A tryptophan on a helix of the target, the 15-hydroxyprostaglandin dehydrogenase [NAD(+)] of Schizaphis graminum, was the most distinctive residue of the binding site. From it, the site ran past lysines and across a largely nonpolar strand to a second helix bearing a tyrosine and several acidic side chains.

The target sequence was: MDLVGKIAVITGGTKGIGLAVAKDLIQNGASRVIISGRDIWEGGKALKILTDMIDNKDGNQKAIYVPTDVTSEEELRELFDYTATNMGGLDILVNSAAILNESSMWRRMVDTNVVKFYLIKIFV

The starting design, a 92-residue minibinder, was: MKKLNVEEVENFLQELFIHAMENPENPPNKKIMEIIAEYRKYKFREKRKGKRDKEILAAFKGDGLDELAELLEKSGDKKLSDLANELIKLIQ

Folding the sequences together gives this model.
């Protein structure tokens, strides 16, 4: 799959399956991969792993870690709103945290056409 | 007079965060990571309020970026000291 120019957010993407998905998105050319999580040490390790994978000779790709409490709907909404308005949109949303099983948040993002996306729901 | 370049500051902060993560047992590095993480969280909140990046950086300079620069200079790590000098240039 060619993800060139796509902007992705992976909730809980600092370890486990979420991090593996983040790596795959980078390998497939995603322009921005934002991982989120509460633990800044896990975030820092994941960010270094993802950044080391990027051959960024012309600045086409970047990994970003945002400290976020994934159990807080307000903090997640802030993350999604910021990404959508400041990075040119939000194309891919990966839920690797169980608390984001609530369909209302996901449905609102789809229904408003804010996200042109491949939605991946991962139970952790 | 050099213009504030938000993108250069953001790239610098990311590189510094990664560098500090390489030696997390060093107490200045732990604090450096905490300050940068707080800056990113602060930025997201302020952007939602409609603030522009330059306004956010200017406000955070007094609350966090000056502290970060001071911490980098005190670190005893030559690479961090060099990064501190670059930070000061970027936010002027």
């Amino acid at each position: 799959m060619d993800l060139v120019g796509k902007i992705a957010v992976i909730t809980g993407g600092t370890k486990g399956i979420g991090l593996a998905v983040a790596k795959d998105l980078i390998q497939n050319g995603a322009s921005r991969v934002i991982i989120s999580g509460r633990d800044i040490w896990e975030g820092g390790k994941a960010l270094k792993i993802l950044t080391d994978m990027i051959d960024n000779k012309d600045g086409n790709q970047k990994a970003i870690y945002v400290p976020t409490d994934v159990t807080s709907e307000e903090e997640l909404r802030e993350l999604f709103d910021y990404t959508a308005t400041n990075m040119g949109g939000l194309d891919i949303l990966v839920n690797s945290a169980a608390i984001l099983n609530e369909s209302s948040m996901w449905r609102r993002m789809v229904d408003t056409n804010v996200v042109k996306f491949y939605l991946i729901k991962i139970f952790v | 007079m050099k213009k504030l370049n938000v993108e250069e500051v953001e790239n610098f902060l990311q590189e510094l965060f990664i560098h500090a993560m390489e030696n997390p047992e060093n107490p200045p590095n732990k604090k450096i990571m905490e300050i940068i993480a707080e800056y990113r969280k602060y930025k997201f909140r302020e952007k939602r309020k409609g603030k522009r990046d330059k306004e956010i950086l200017a406000a955070f300079k007094g609350d966090g970026l000056d502290e970060l620069a001071e911490l980098l200079e005190k670190s005893g790590d030559k690479k961090l000291s060099d990064l501190a000098n670059e930070l000061i240039k970027l936010i002027q």

The binder's first helix lay along the target's Trp41, Leu47 and Lys48, while its second stretched from Trp41 over the target's Val66 and Pro67 to Glu78 and Tyr82. All structures and effects described here were computed, and none was confirmed by experiment. Each mutant was made from, and compared with, the best design so far, called the baseline.

## Positions 37 and 45

Mutating alanine 37 to threonine and arginine 45 to serine lowered predicted affinity. On the binder's second helix, Ala37 had rested against the target's Pro67, and Arg45 had formed a salt bridge with its Glu78. The mutant could not be placed reliably; crowding by threonine or loss of the bridge may have been responsible.

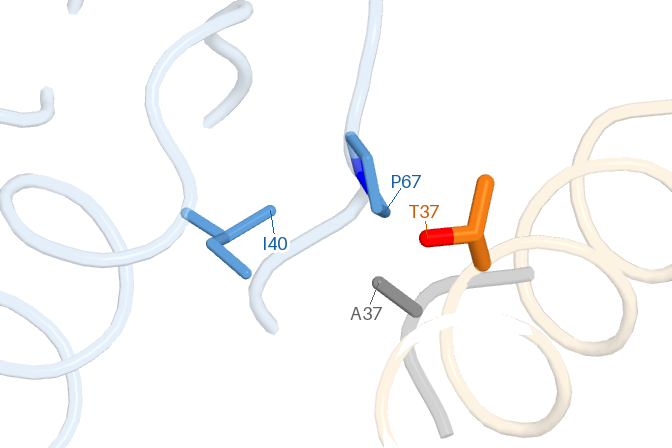
Alanine 37 to threonine, laid onto the baseline pose, with the old side chain in gray, the new in orange and the target's Ile40 and Pro67 in blue. The close-ups each come from a single predicted structure, whose polar contacts are dashed; some don't hold up in repeat predictions, and the text doesn't count them.

## Positions 33 and 48

Methionine 33 to phenylalanine, with arginine 48 to methionine, was predicted to be damaging. The binder's Met33 had fitted against the target's Ile40 and Trp41, while Arg48, further along the second helix, had paired with the target's Asp81 despite lying near its Arg77. A rigid ring may have fitted less well than flexible methionine, but the pose was uncertain and neither mutation was isolated.

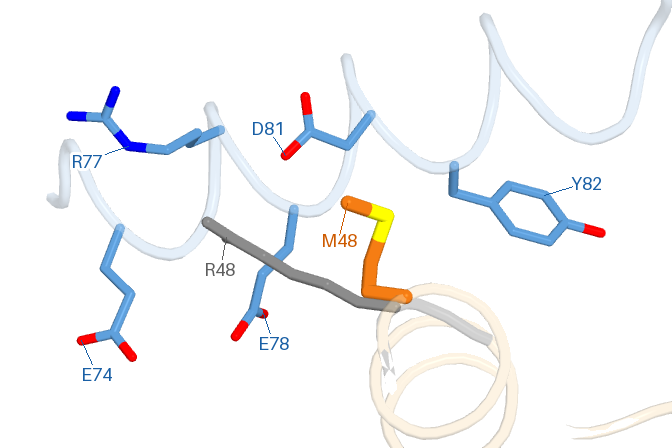
Arginine 48 to methionine, laid onto the baseline pose near the target's Arg77, Glu78 and Asp81.

## Position 22

Predicted affinity fell when glutamate 22 was changed to arginine. This first-helix glutamate had formed a salt bridge with the target's Lys48. No dependable pose emerged, plausibly because reversing the charge turned attraction into repulsion.

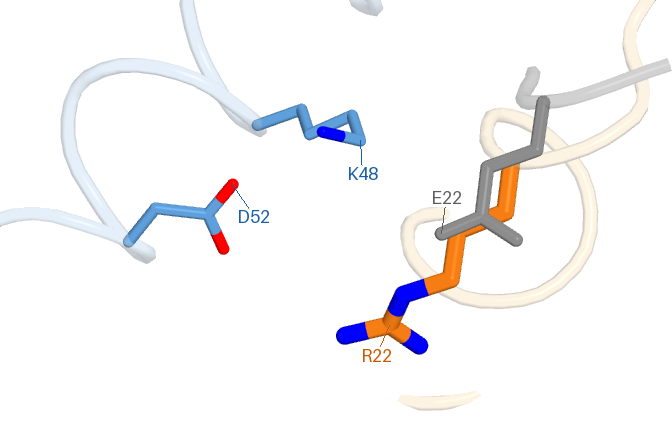
Glutamate 22 to arginine, with the target's Lys48 and Asp52.

## Positions 22 and 33

Glutamate 22 to alanine and methionine 33 to leucine together reduced predicted affinity. Alanine could not maintain the bridge to the target's Lys48, and branched leucine may have sat differently against its Ile40 and Trp41. The mutant's position on the target remained unresolved.

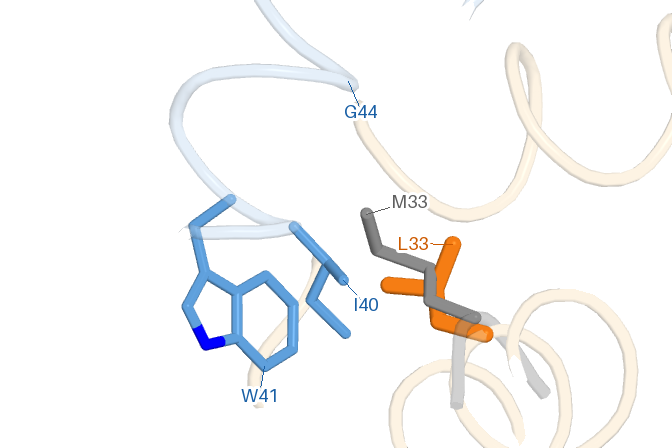
Methionine 33 to leucine, with the target's Ile40, Trp41 and Gly44.

## Positions 40 and 47

Arginine 40 to glutamine, with lysine 47 to asparagine, was predicted to be tolerated. On the binder's second helix, Arg40 had only grazed the target's strand, whereas glutamine settled against Pro67 there. Asparagine kept the lysine's contact with the target's Tyr82 but lost its hydrogen bond to Asn86, suggesting that this bond was dispensable. With no net gain, the baseline stood.

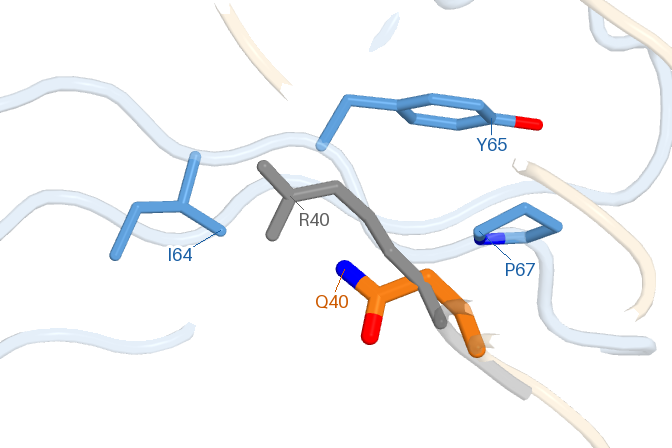
Arginine 40 to glutamine, with the target's Ile64, Tyr65 and Pro67.

## Position 92

Changing glutamine 92 to asparagine raised predicted affinity, and the mutant became the baseline. The contacts did not explain this: the binder's terminal residue had no persistent partner on the target in either form, and its Lys43 lost a hydrogen bond to the target's Tyr82.

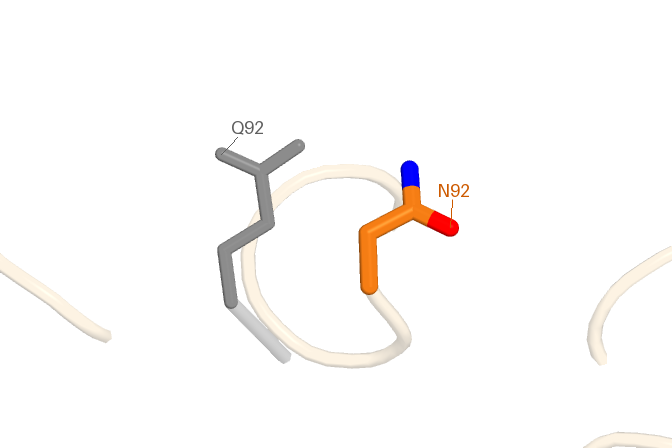
Glutamine 92 to asparagine, with the old binder laid onto the new pose and no target residue near enough to draw.

## Positions 18 and 41

Isoleucine 18 to valine and lysine 41 to glutamine caused a large fall in predicted affinity. The binder's Ile18 had nestled against the target's Leu47 and Lys48, and its Lys41 had touched the target's Pro67 and paired with Glu75. Trimming a nonpolar contact on one helix while removing a salt bridge from the other may explain why no convincing complex was found.

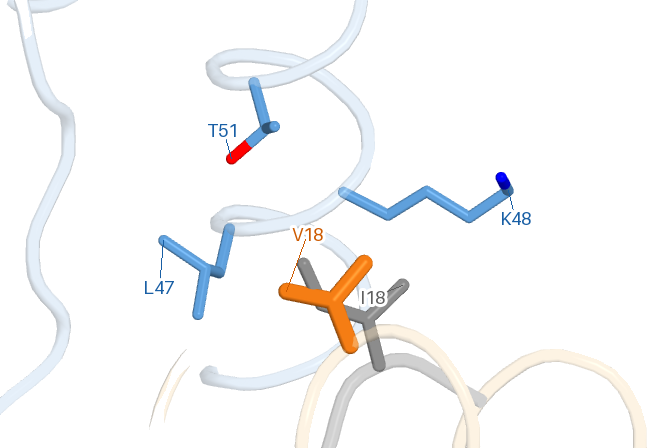
Isoleucine 18 to valine, with the target's Leu47, Lys48 and Thr51.

## Positions 21 and 48

Methionine 21 to asparagine, with arginine 48 to serine, was predicted to be advantageous, and both were carried forward. The first-helix methionine had spread over the target's Trp41, Gly44, Lys45 and Lys48; asparagine covered less but hydrogen-bonded to the backbone of Trp41 and Lys45. Serine gave up the bridge to the target's Asp81 but also removed a positive charge near its Arg77. Either the new bonds or reduced repulsion could have helped.

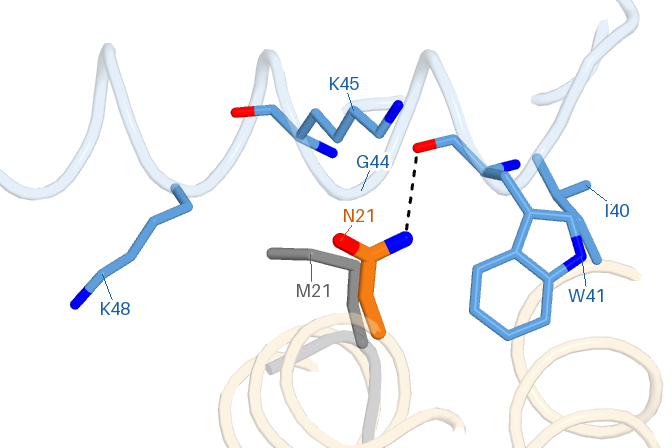
Methionine 21 to asparagine, with the target's Trp41, Gly44, Lys45 and Lys48.

## Position 34

With glutamate 34 mutated to lysine, predicted affinity fell steeply. This second-helix glutamate had merely brushed the target's Ile40, and the mutant had no trustworthy pose, so the contacts offered no explanation.

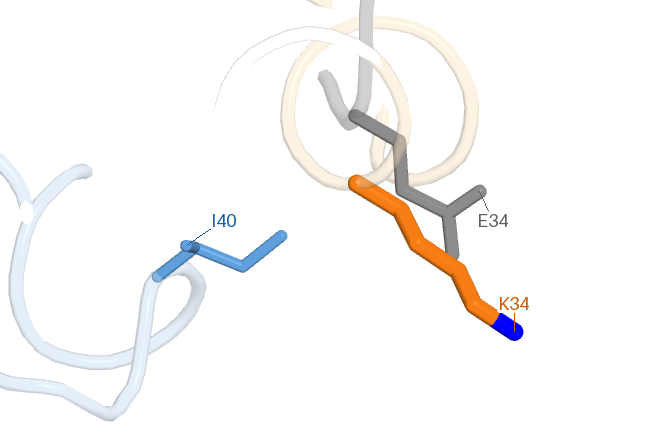
Glutamate 34 to lysine, with the target's Ile40.

## Positions 37 and 40

Alanine 37 to methionine and arginine 40 to tyrosine were jointly predicted to be severely damaging. The binder's Ala37 had lightly touched the target's Ile40 and Pro67, and in this baseline its Arg40 lay along the target's Ile64, Val66 and Pro67. The mutant could not be positioned with confidence, perhaps because the added bulk held the second helix off the strand.

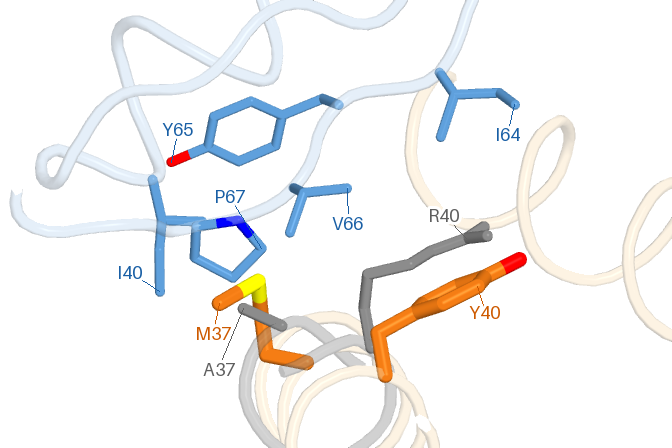
Arginine 40 to tyrosine and alanine 37 to methionine, with the target's Ile40 and Ile64 through Pro67.

## Positions 21 and 44

Asparagine 21 to isoleucine, with phenylalanine 44 to isoleucine, left predicted affinity essentially unchanged, and neither was kept. The binder's Ile21 exchanged backbone hydrogen bonds for broader contact along the target's Trp41 helix. On the second helix, Ile44 retained the ring's contacts with the target's Val66, Leu79 and Tyr82 and added Glu78, suggesting that an aromatic side chain was unnecessary.

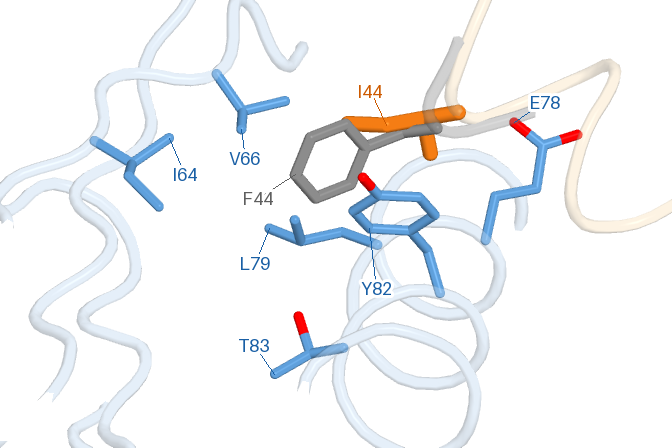
Phenylalanine 44 to isoleucine, with the target's Val66, Glu78, Leu79 and Tyr82.

## Positions 22 and 47

Mutating glutamate 22 to tyrosine and lysine 47 to aspartate sharply lowered predicted affinity and left the pose uncertain. Tyrosine removed the charge that had paired with the target's Lys48. Aspartate replaced a long side chain lying against the target's Tyr82 and Asn86 with a short acid, probably a poor match for that acidic helix.

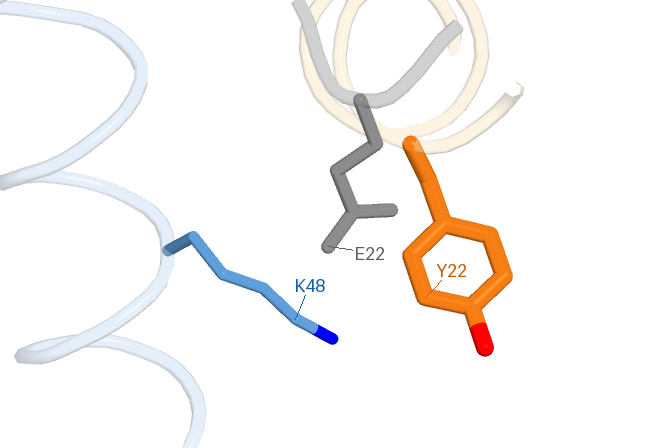
Glutamate 22 to tyrosine, laid onto the baseline pose beside the target's Lys48.

## Positions 11, 44 and 84

Asparagine 11 to aspartate, phenylalanine 44 to valine and alanine 84 to glycine together raised predicted affinity, and all entered the baseline. On the binder's first helix, Asp11 turned a hydrogen bond with the target's Lys62 into a salt bridge. Valine kept contact with the target's Val66 and Tyr82, trading Leu79 for Glu78, while binder position 84, on the fourth helix, had no lasting target contact. The new charge pair was a plausible contributor, but was not tested alone.

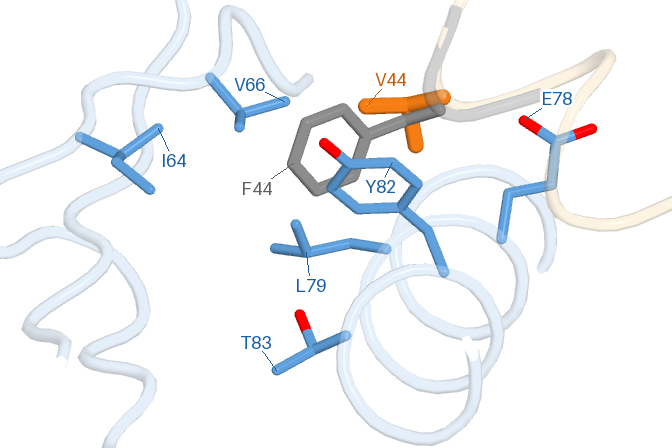
Phenylalanine 44 to valine, with the target's Val66, Glu78, Leu79 and Tyr82.

## Positions 18 and 40

Isoleucine 18 to arginine, with arginine 40 to methionine, was predicted to be damaging. The binder's Arg18 still met the target's Leu47 and Lys48 and also reached Thr51, while its Met40 lay more firmly on the target's Pro67 than arginine had. However, the binder's Gln14 lost its hydrogen bond to the target's Ala63 backbone. That loss, or a positive charge beside Lys48, may have outweighed the added contact.

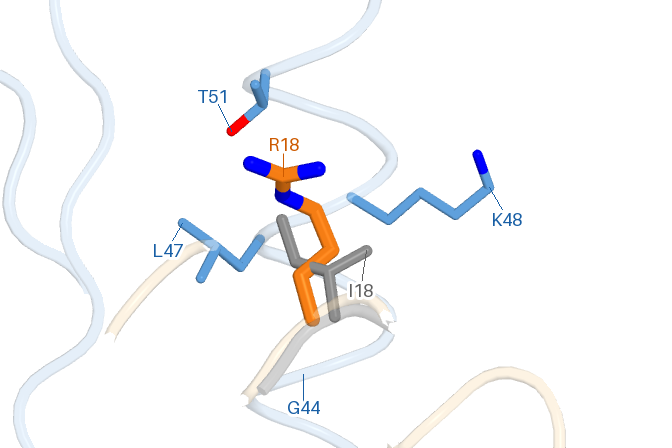
Isoleucine 18 to arginine, with the target's Leu47, Lys48 and Thr51.

## Positions 24 and 47

Proline 24 to threonine and lysine 47 to leucine were together predicted to be advantageous, giving a new baseline. Threonine, in the loop after the binder's first helix, preserved proline's contact with the target's Trp41. Leucine lay against the target's Tyr82 and Asn86, where lysine in the preceding baseline had engaged only Tyr82. A nonpolar side chain may have suited the ring better, although the loop mutation could also have contributed.

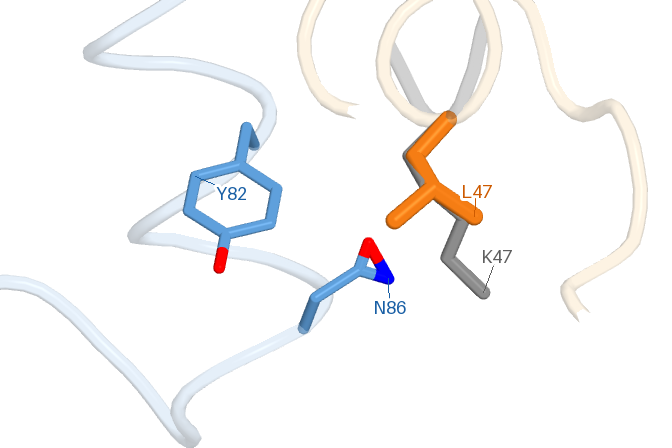
Lysine 47 to leucine, with the target's Tyr82 and Asn86.

## Position 33

Methionine 33 to valine was predicted to be tolerated but brought no gain, so the baseline stood. Valine reached the same target residues, Ile40 and Trp41, suggesting that a smaller nonpolar side chain sufficed in this design.

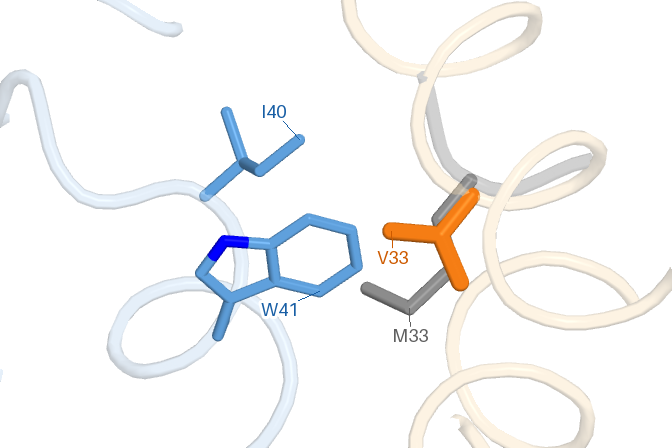
Methionine 33 to valine, with the target's Ile40 and Trp41.

## Positions 41, 44 and 48

After mutation of lysine 41 to leucine, valine 44 to alanine and serine 48 to lysine, predicted affinity fell a long way. Leucine touched the target's Pro67 but forfeited the bridge to Glu75, alanine kept the target's Tyr82 but no longer reached Val66, and lysine only skimmed the target's Glu78, where serine had rested. The binder's Arg40 also lost its hold on the strand, so the damage was probably cumulative along the second helix.

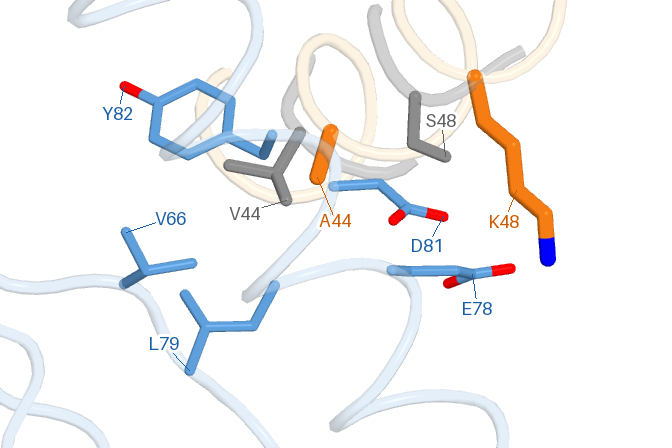
Valine 44 to alanine and serine 48 to lysine, with the target's Val66, Glu78, Asp81 and Tyr82.

## Position 34 revisited

Glutamate 34 to lysine, repeated on the newer baseline, left predicted affinity about level and was not retained. Lysine leaned on the target's Trp41, which glutamate had scarcely reached. The contrast with the earlier steep fall suggested that the effect depended on the surrounding sequence, though the contacts did not show how.

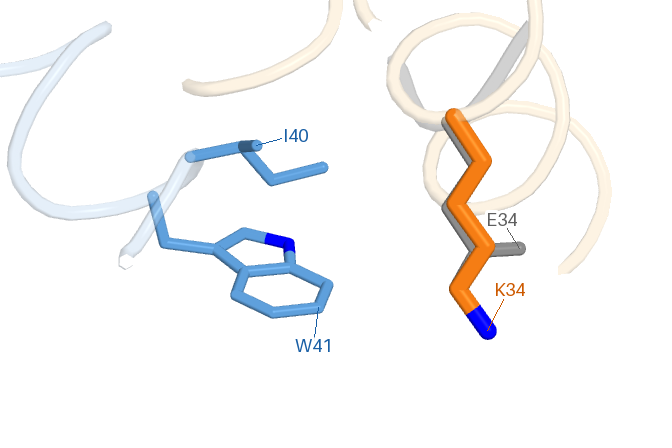
Glutamate 34 to lysine, with the target's Ile40 and Trp41.

## What the target favored

The best design was the baseline established by the mutations at positions 24 and 47. It differed from the start by Asp11, Asn21, Thr24, Val44, Leu47, Ser48, Gly84 and Asn92, and had a confidently modelled interface and far higher predicted affinity.

Its sequence was: MKKLNVEEVEDFLQELFIHANENTENPPNKKIMEIIAEYRKYKVRELSKGKRDKEILAAFKGDGLDELAELLEKSGDKKLSDLGNELIKLIN

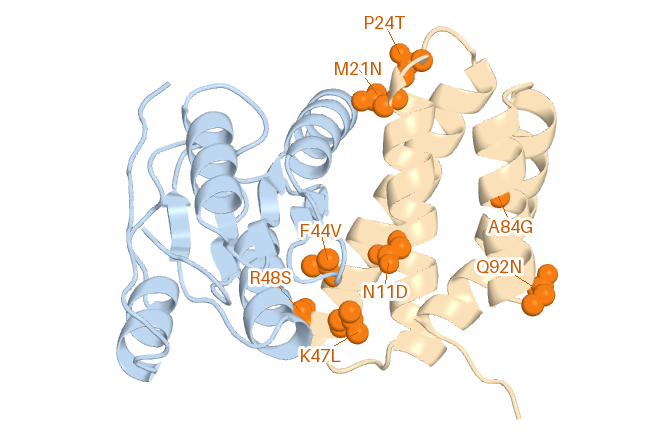
The whole final complex, with the target in pale blue, the binder in pale orange and side chains that differ from the start as orange spheres.

The predictions favored nonpolar contact bordered by complementary charges. The binder's Phe17, Ile18 and Met33 covered the target's Trp41 helix, with valine also acceptable at 33, while its Val44 and Leu47 met the target's Tyr82. Binder residues Gln14, Asn21 and Arg40 supplied hydrogen bonds to the target's backbone. Acids at binder positions 7 and 11 paired with the target's Lys62, and one at 22 with its Lys48; basic side chains at 41 and 45 paired with the target's Glu75 and Glu78.

The clearest change to avoid was replacing the binder's Glu22, since every mutant lacking it lost predicted affinity. On the weaker evidence of combined mutations, the predictions also disfavored enlarging the binder's Ala37, replacing its Ile18 with valine or arginine, shrinking position 44 to alanine, and removing the positive charge at 41 or 45.